The target is a GIY-YIG nuclease family protein from Bacteroidota, and the sequence used here may be a single domain of it. The site spans a stretch of β-strand, the helices beside it and the end of the chain. The binder is a nanobody of 123 residues, whose three variable loops are called CDR1, CDR2 and CDR3. Every structure and binding effect described here is computed, and none has been measured.

Target sequence: MPELFYIYVLESLSSNKRYVGMTIDINRRLKEHNAGKSKFTNAFKPWKIIYSETANSRKSARGREKYLKSAAGRRFLKNIFSLND

Starting nanobody: QVQLQESGGGLVQAGSSLRLACAATGSTSNIRKMGWYRQAPGKQRGMVAIITSRGGTNYADSVKGRFTISRDNAKNTVYLQMNSLKPEDTATYYCHARQVRYLDGYEYSIYYWGQGTQVTVSS

Folding the sequences together gives this model.
């Protein structure tokens, strides 16, 4: 099976902080963030996944990660979320 | 996880019709929204039509009255009937789905994108 990469966006349940990351195992990665195993995310645990998508290569996934961290990516997510009603 | 497969794209003349289909397979429980976005070269991916699990629909202004989204819940499949096609409808059309899941007691959404099907409308 080809390796599948998840690009994900977390939002802190204790604040409105967001974190964008990439993983091959999204459920394990979220558990690691919520268990305090990442220096950058420990201060604002617990986290929830507000967005994820997949890519077929690490290069593609990194491009999407960079996009989702950008101003254009923030606008894209706002638009996606506005259609959830 | 969910896989989305688009079909029905192609090259057509302006004024023609096409029907896109998107089938969702895999772990498809709690898919609350499906539909299509499109992307032309040099543009951002934009919403075309969305249908919710309760049947509510939303359309981009540029396609209202020409495109109709519908779904077959039993097959986890949505359809986009595209009538009166114009050259500006030329784009890669991506199936899109929102699935609601729970992890560690928290509700969250996973969004899925198909690989895309090309629609090209010549004048």

Residues are numbered sequentially along each chain, without an antibody numbering scheme. Each step makes one or more swaps in the nanobody and compares the result with the working design, the best one so far.

The first step, Y106D, replaces a CDR3 tyrosine that rests against the target's Leu13. Predicted binding is about the same, and the starting nanobody remains the working design. The aspartate makes no lasting contact, which suggests that the ring's contact with Leu13 contributes little.

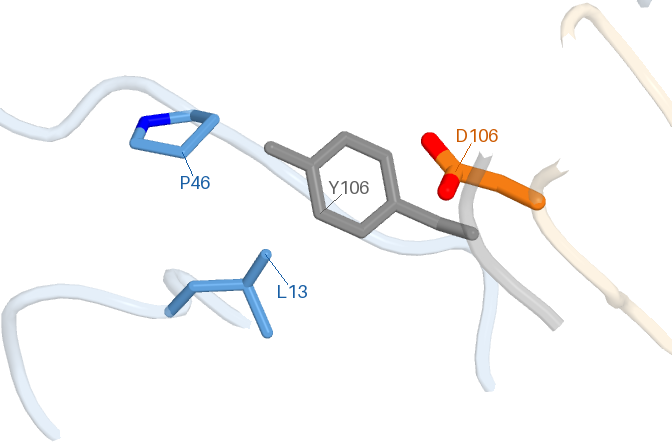
Y106D near the target's Leu13 and Pro46, with the old side chain in gray, the new one in orange and target residues in blue. Here and below, any dashes link polar atoms that lie close in one sampled model; the description keeps to bonds found in a majority of the models.

The next step combines R98M, I110S and Y111K in CDR3. Arg98 lies against the target's Asn84, and Ile110 grazes its Ser52. Tyr111 packs against the target's Tyr51 and Ile80, hydrogen bonds to Asn84 and pairs backbone to backbone with Ser52. The variant is a far poorer predicted binder and is dropped. It has no reliable placement on the target. A charged lysine may suit the nonpolar Tyr51 and Ile80 surface badly, though any of the three swaps could be responsible.

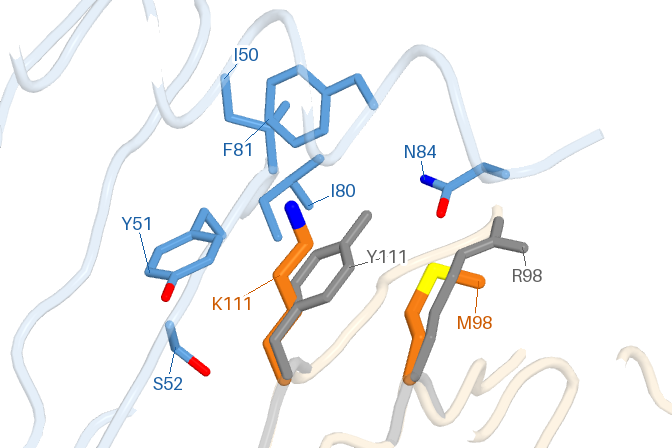
Y111K and R98M, with the variant laid onto the earlier pose, near the target's Tyr51, Ser52, Ile80 and Asn84.

L103G removes a CDR3 side chain that leans on the target's Asn27 and Leu30. The swap is expected to make little difference and is not kept. Glycine has no steady contact there, so the leucine's packing appears dispensable in this design.

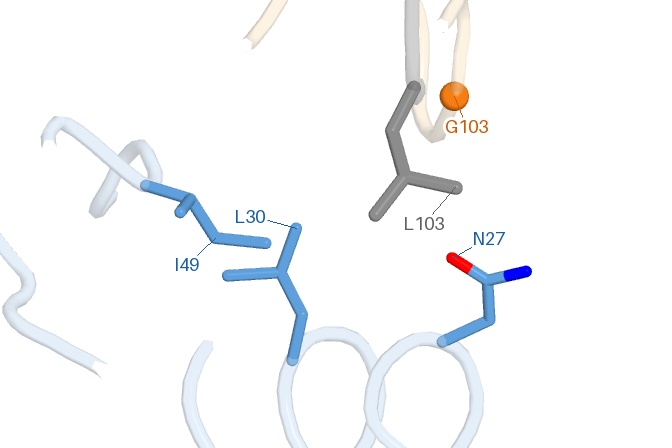
L103G beside the target's Asn27, Leu30 and Ile49.

K33G, N58K and L103I come together. In CDR1, Lys33 hydrogen bonds to the target's Asn84 and to the backbone of its Leu83. In CDR2, Asn58 only brushes Leu83, while Leu103 sits against the target's Asn27 and Leu30. This variant is predicted to bind better and becomes the working design.

Gly33 gives up the lysine's bonds, and Arg98 no longer packs against the target's Asn84. Lys58, however, now lies against Leu83, and Ile103 keeps the leucine's partners. The long hydrocarbon stem of lysine may cover a leucine better than asparagine can, but the gain belongs to the three swaps as a group.

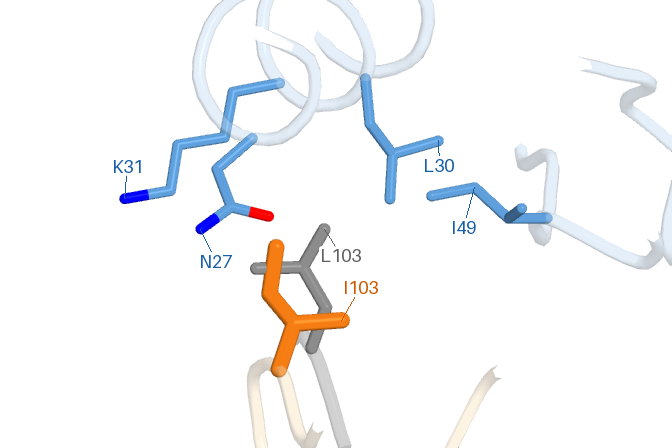
L103I among the target's Asn27, Leu30, Lys31 and Ile49.

G56S adds a small side chain at a CDR2 position with no stable target contact. Predicted binding hardly moves, and the glycine stays. The serine finds no partner either, which probably explains the indifference.

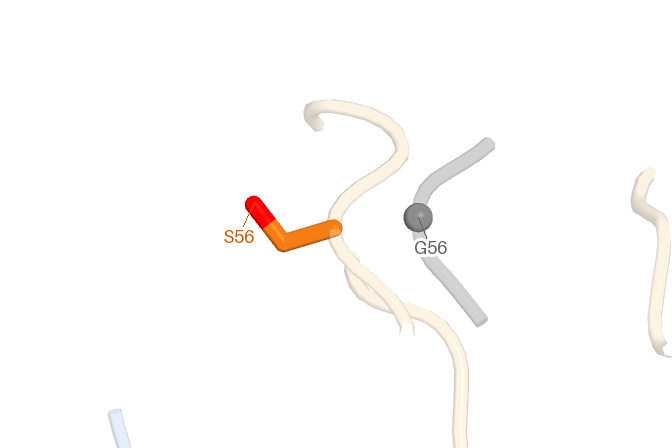
G56S, with no target residue near enough to be drawn.

In CDR3, Ser109 hydrogen bonds through its backbone to the target's Ser52, and S109Y puts a large ring at this position. The variant is predicted to bind about as well and is not adopted. The backbone bond survives, and Arg98 gains a hydrogen bond to the target's Asn84. The ring adds no contact, so it probably points away from the interface.

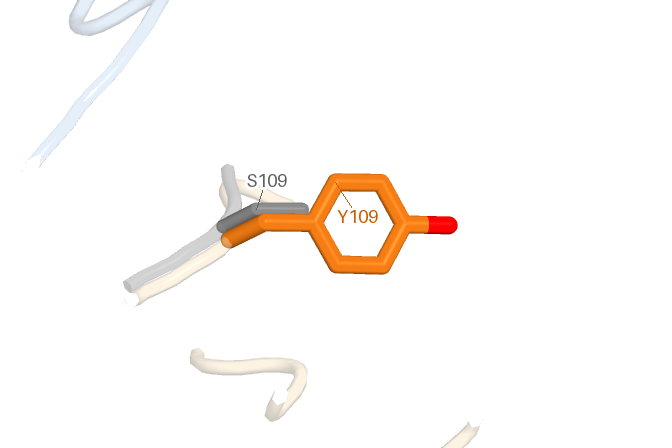
S109Y, with no target residue within drawing range.

S109V tries valine in place of the same serine, with its backbone bond to the target's Ser52. This swap is expected to hurt, so Ser109 remains. The valine loses the bond and only skims the target's Tyr51 and Ser52. Size alone is an unlikely cause, since tyrosine is tolerated. Branching next to the backbone may instead disturb how this stretch lies against the target.

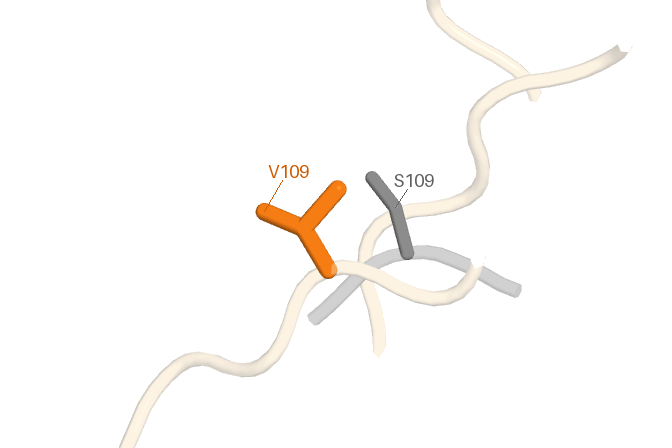
S109V, shown without target residues because none is close enough.

Y108T shortens a CDR3 residue that hydrogen bonds to the target's Asn27 and packs against its Ile49. The predicted effect is neutral, and the working design is unchanged. Threonine still reaches Ile49, as Ile103 now does too, and Arg98 packs and hydrogen bonds with the target's Asn84. The bonds from position 108 to Asn27 and from Ser109 to Ser52 disappear. These gains and losses may cancel, which cautions against explaining the previous step by its lost bond alone.

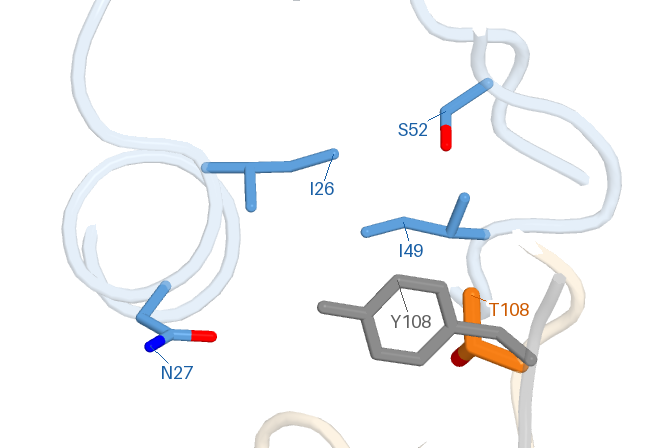
Y108T near the target's Ile26, Asn27, Ile49 and Ser52.

The following step makes R98M, Y106F and Y108I. Arg98 just reaches the target's Asn84, Tyr106 now rests on its Lys48, and Tyr108 engages its Asn27 and Ile49. The combination is predicted to bind much worse and is discarded. No dependable complex emerges. All three swaps remove polar groups, and R98M also featured in the earlier large loss, but it is never tested alone.

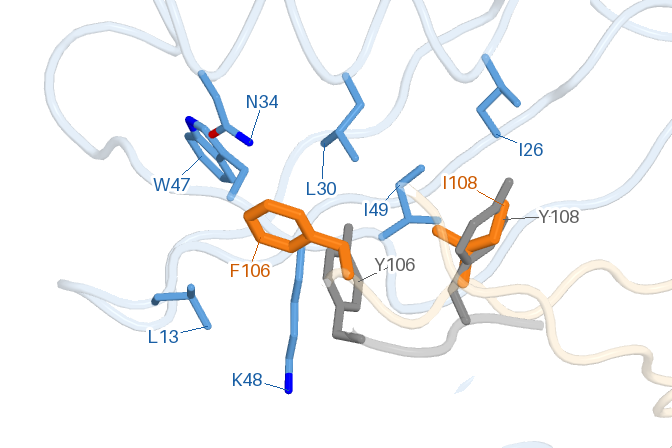
Y106F and Y108I, with target residues including Leu13, Leu30, Lys48 and Ile49.

I50Y, K58M and Y111V alter two parts of the interface. In CDR2, Ile50 grazes the target's Leu83 and Lys58 packs against it, while Tyr111 contacts the target's Tyr51, Ser52, Ile80 and Asn84. Predicted binding comes out about level, and the swaps are left behind.

The nanobody shifts, with Tyr50 and Met58 both against the target's Leu83. Val111 keeps Tyr51 and the backbone pairing with Ser52 but loses Ile80 and Asn84. The framework residues Tyr37 and Met47 lose their packing, while Ser109 pairs with the target's Ser52 backbone and Tyr106 and Tyr108 find new nonpolar contacts. A smaller hydrophobic residue can apparently serve at 111, at least in this company.

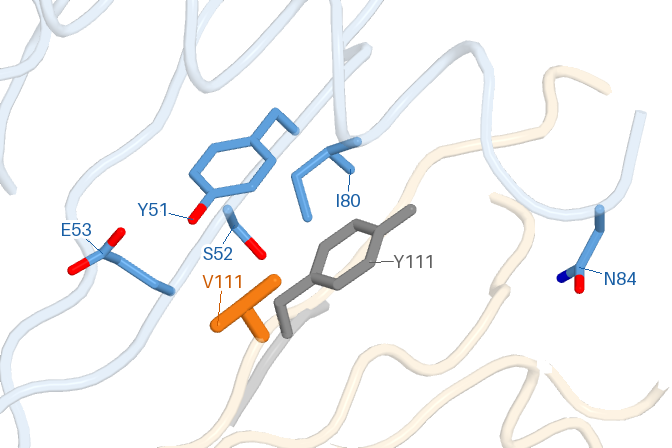
Y111V beside the target's Tyr51, Ser52, Glu53, Ile80 and Asn84.

R98G strips the side chain from the arginine at the base of CDR3, which has only a glancing contact with the target's Asn84. The result is a far better predicted binder, and it takes over as the working design.

Glycine itself makes no steady contact, but the nanobody moves. Arg32 now packs against the target's terminal Asp85, the Gly33 backbone hydrogen bonds to it, and Tyr37 trades the target's Ile80 for Phe76. Gln1 leaves the target's Leu4, and Met47 leaves its Leu83. The likely reason is that the bulky arginine kept the end of the target chain from settling against CDR1. Methionine, also long, would presumably not open that space.

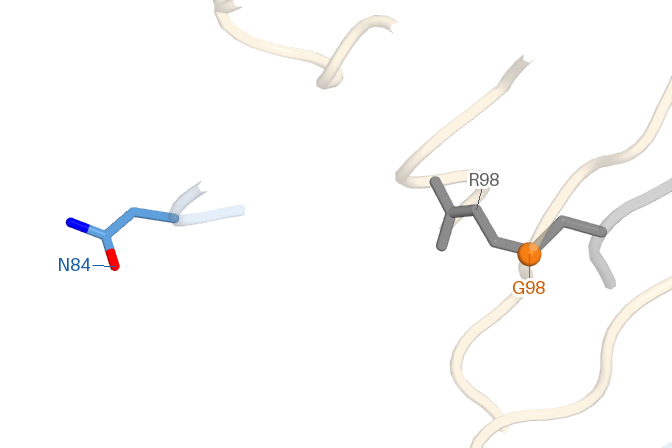
R98G next to the target's Asn84.

T52D, D104T and Y108F are tried on this new background. Thr52 in CDR2 lies against the target's Leu83 and Asp85, Asp104 forms a salt bridge with its Lys31, and Tyr108 rests on its Ile49. Together the swaps are expected to hurt badly, and none is kept. The variant cannot be placed with confidence. Putting a negative charge beside Asp85 and removing the one that pairs with Lys31 are both plausible causes, but this step cannot separate them.

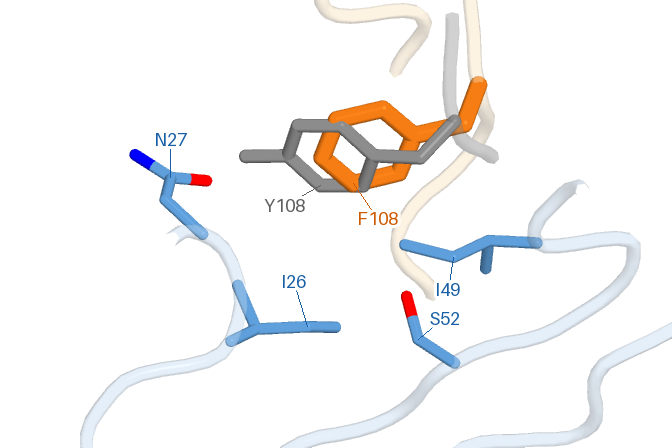
Y108F with the target's Ile26, Asn27, Ile49 and Ser52.

S53Y enlarges a CDR2 serine that hydrogen bonds to the target's Asp85 through both backbone and side chain. The variant is predicted to bind far worse, so the serine stays. No convincing binding position remains. Tyrosine also has a hydroxyl, but carries it on a long, rigid ring that probably cannot fit where serine meets the aspartate.

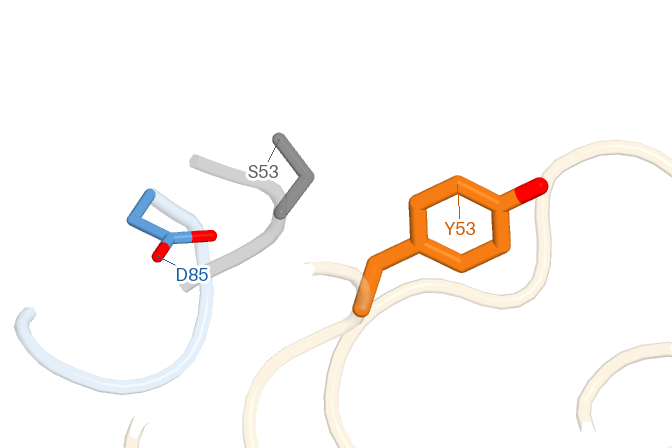
S53Y at the target's Asp85.

Three CDR2 swaps follow: I50V, S53A and G56Y. Ile50 now packs against the target's Leu83, Ser53 bonds to its Asp85, and Gly56 lies at the edge of Leu83. This is a much poorer predicted binder and is set aside. Val50 still covers Leu83, but Ala53 and Tyr56 merely brush Asp85. Arg32 and Gly33 lose hold of that aspartate too, and Met47 leaves the target's Asn79. The missing serine hydroxyl may unravel the network around Asp85, although crowding by Tyr56 could also contribute.

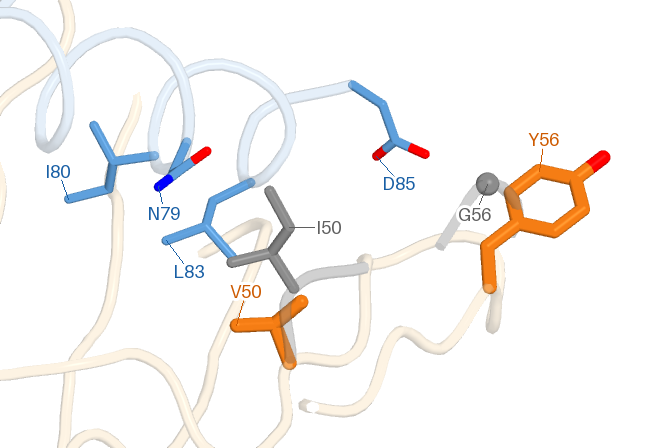
I50V and G56Y near the target's Asn79, Ile80, Leu83 and Asp85.

I103L restores the original leucine in place of an isoleucine that touches the target's Asn27. This small swap is expected to hurt greatly, and Ile103 is retained. Leucine reaches both Asn27 and Leu30, and Gln1 and Ile110 gain contacts. Farther away, however, Met47 and Lys58 lose the target's Asn79, and His96 loses its hydrogen bond to the target's Tyr51. The local contacts do not explain the loss. Since glycine was tolerated here in the starting design, the preference may depend on how the loop sits in the newer arrangement.

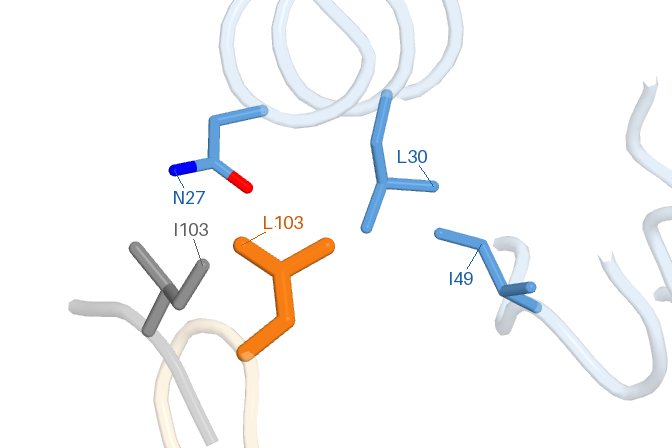
I103L beside the target's Asn27, Leu30 and Ile49.

Y111A trims the tyrosine that packs against the target's Tyr51 and Ile80 and pairs with the backbone of its Ser52. Predicted binding is far worse, and the swap is rejected. The nanobody no longer has a well-defined position. Alanine could still make backbone bonds, so the loss points to side-chain packing. Valine kept some of that packing in an earlier combination, whereas a methyl group is probably too small.

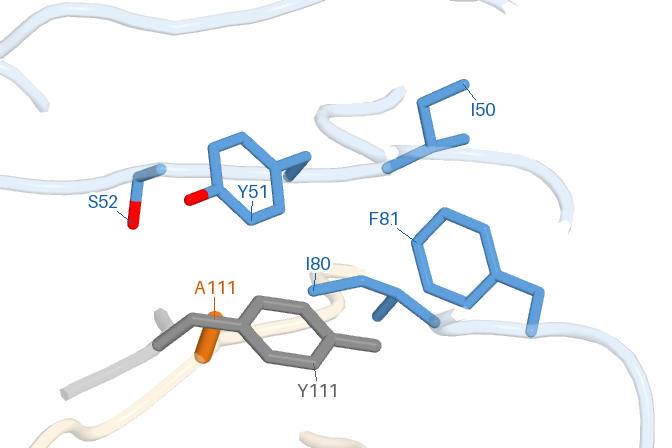
Y111A with the target's Ile50, Tyr51, Ser52, Ile80 and Phe81.

R32K exchanges one positive residue for another in CDR1, where Arg32 lies against the target's Asp85 and hydrogen bonds to its backbone. The variant is an about equally good predicted binder, and the arginine stays. Lysine makes only slight contact with Asp85. The arginine's particular contacts thus seem dispensable, perhaps because a positive charge near the acidic chain end is enough.

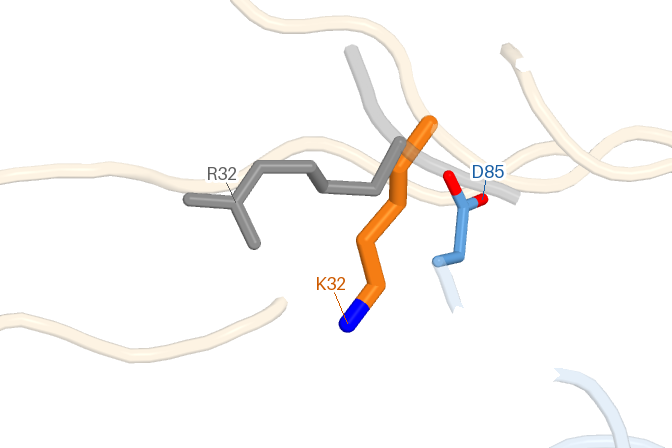
R32K next to the target's Asp85.

R54Y, I103L and Y106L are made together. Arg54 in CDR2 grazes the target's Asp85, Ile103 touches its Asn27, and Tyr106 now packs against its Leu30. The variant is predicted to bind much worse and is not carried forward. It docks differently, with both new leucines on the target's Phe76 and no steady partner for Tyr54. I103L is costly by itself and may account for the loss, so little can be concluded about the other two swaps.

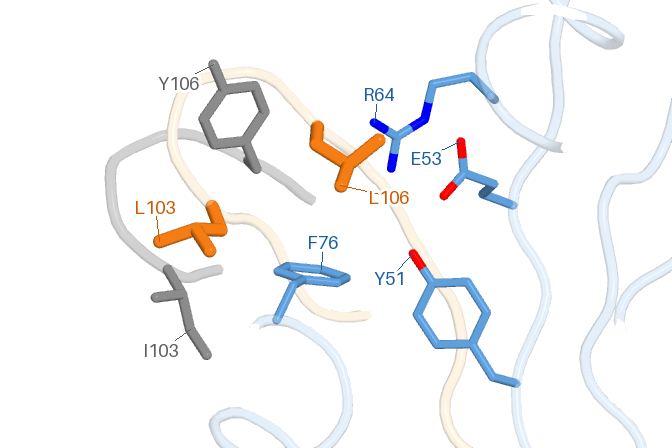
Y106L and I103L, with the old binder laid onto the new pose, near the target's Tyr51, Glu53, Arg64 and Phe76.

Another step joins S53Y, Y108V and Y111M. Ser53 bonds to the target's Asp85, Tyr108 rests on its Ile49, and Tyr111 meets its Tyr51, Ser52 and Ile80. The set is expected to hurt severely, and the working design stands. No trustworthy complex is found. S53Y alone has the same effect, so this result does not show whether Val108 or Met111 would be tolerated.

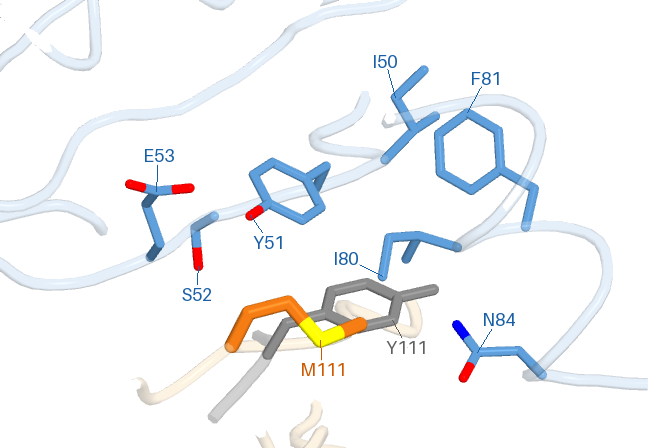
Y111M among target residues including Tyr51, Ser52, Ile80 and Asn84.

The best design overall carries K33G, N58K, L103I and R98G. It is a far better predicted binder than the starting nanobody, and its interface is modelled with moderate confidence.

Final nanobody: QVQLQESGGGLVQAGSSLRLACAATGSTSNIRGMGWYRQAPGKQRGMVAIITSRGGTKYADSVKGRFTISRDNAKNTVYLQMNSLKPEDTATYYCHAGQVRYIDGYEYSIYYWGQGTQVTVSS

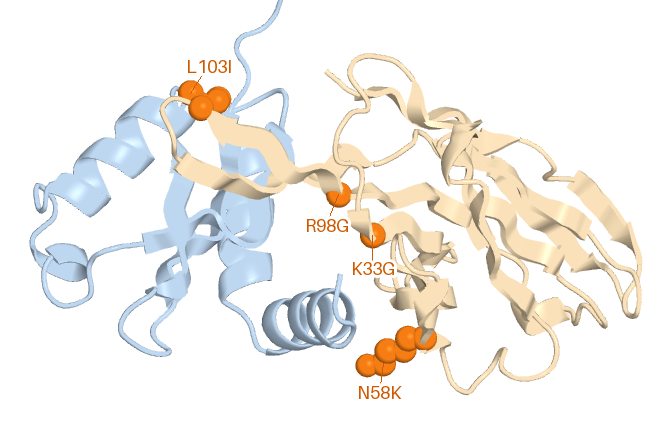
The whole final complex, with the target in pale blue, the binder in pale orange and the side chains that differ from the start as orange spheres.

Against this target, the predictions favor a binder that lays CDR3 along the target's strand and cradles the end of its chain. Along the strand, Ser109 and Tyr111 pair with the target's backbone at Ile49 and Ser52. Position 111 wants a substantial hydrophobic side chain, with tyrosine the best supported, to cover the target's Tyr51 and Ile80. The binder's His96, Tyr37 and Trp113 extend this patch to the target's Phe76. Asp104 and Glu107 meet the target's Lys31 and Lys48, although neither salt bridge is tested alone.

At the chain end, the target's Asp85 is best met by a small hydrogen-bonding serine at binder position 53, the backbone of Gly33 and either arginine or lysine at 32. The binder's Ile50, Thr52 and the stem of Lys58 cover the target's Leu83. Glycine at 98 appears to make room for this arrangement, and isoleucine is preferred to leucine at 103 within it. The predictions argue against a long side chain at 98, a bulky ring at 53, valine at 109 and alanine at 111, and, less firmly, against a negative charge beside the target's Asp85.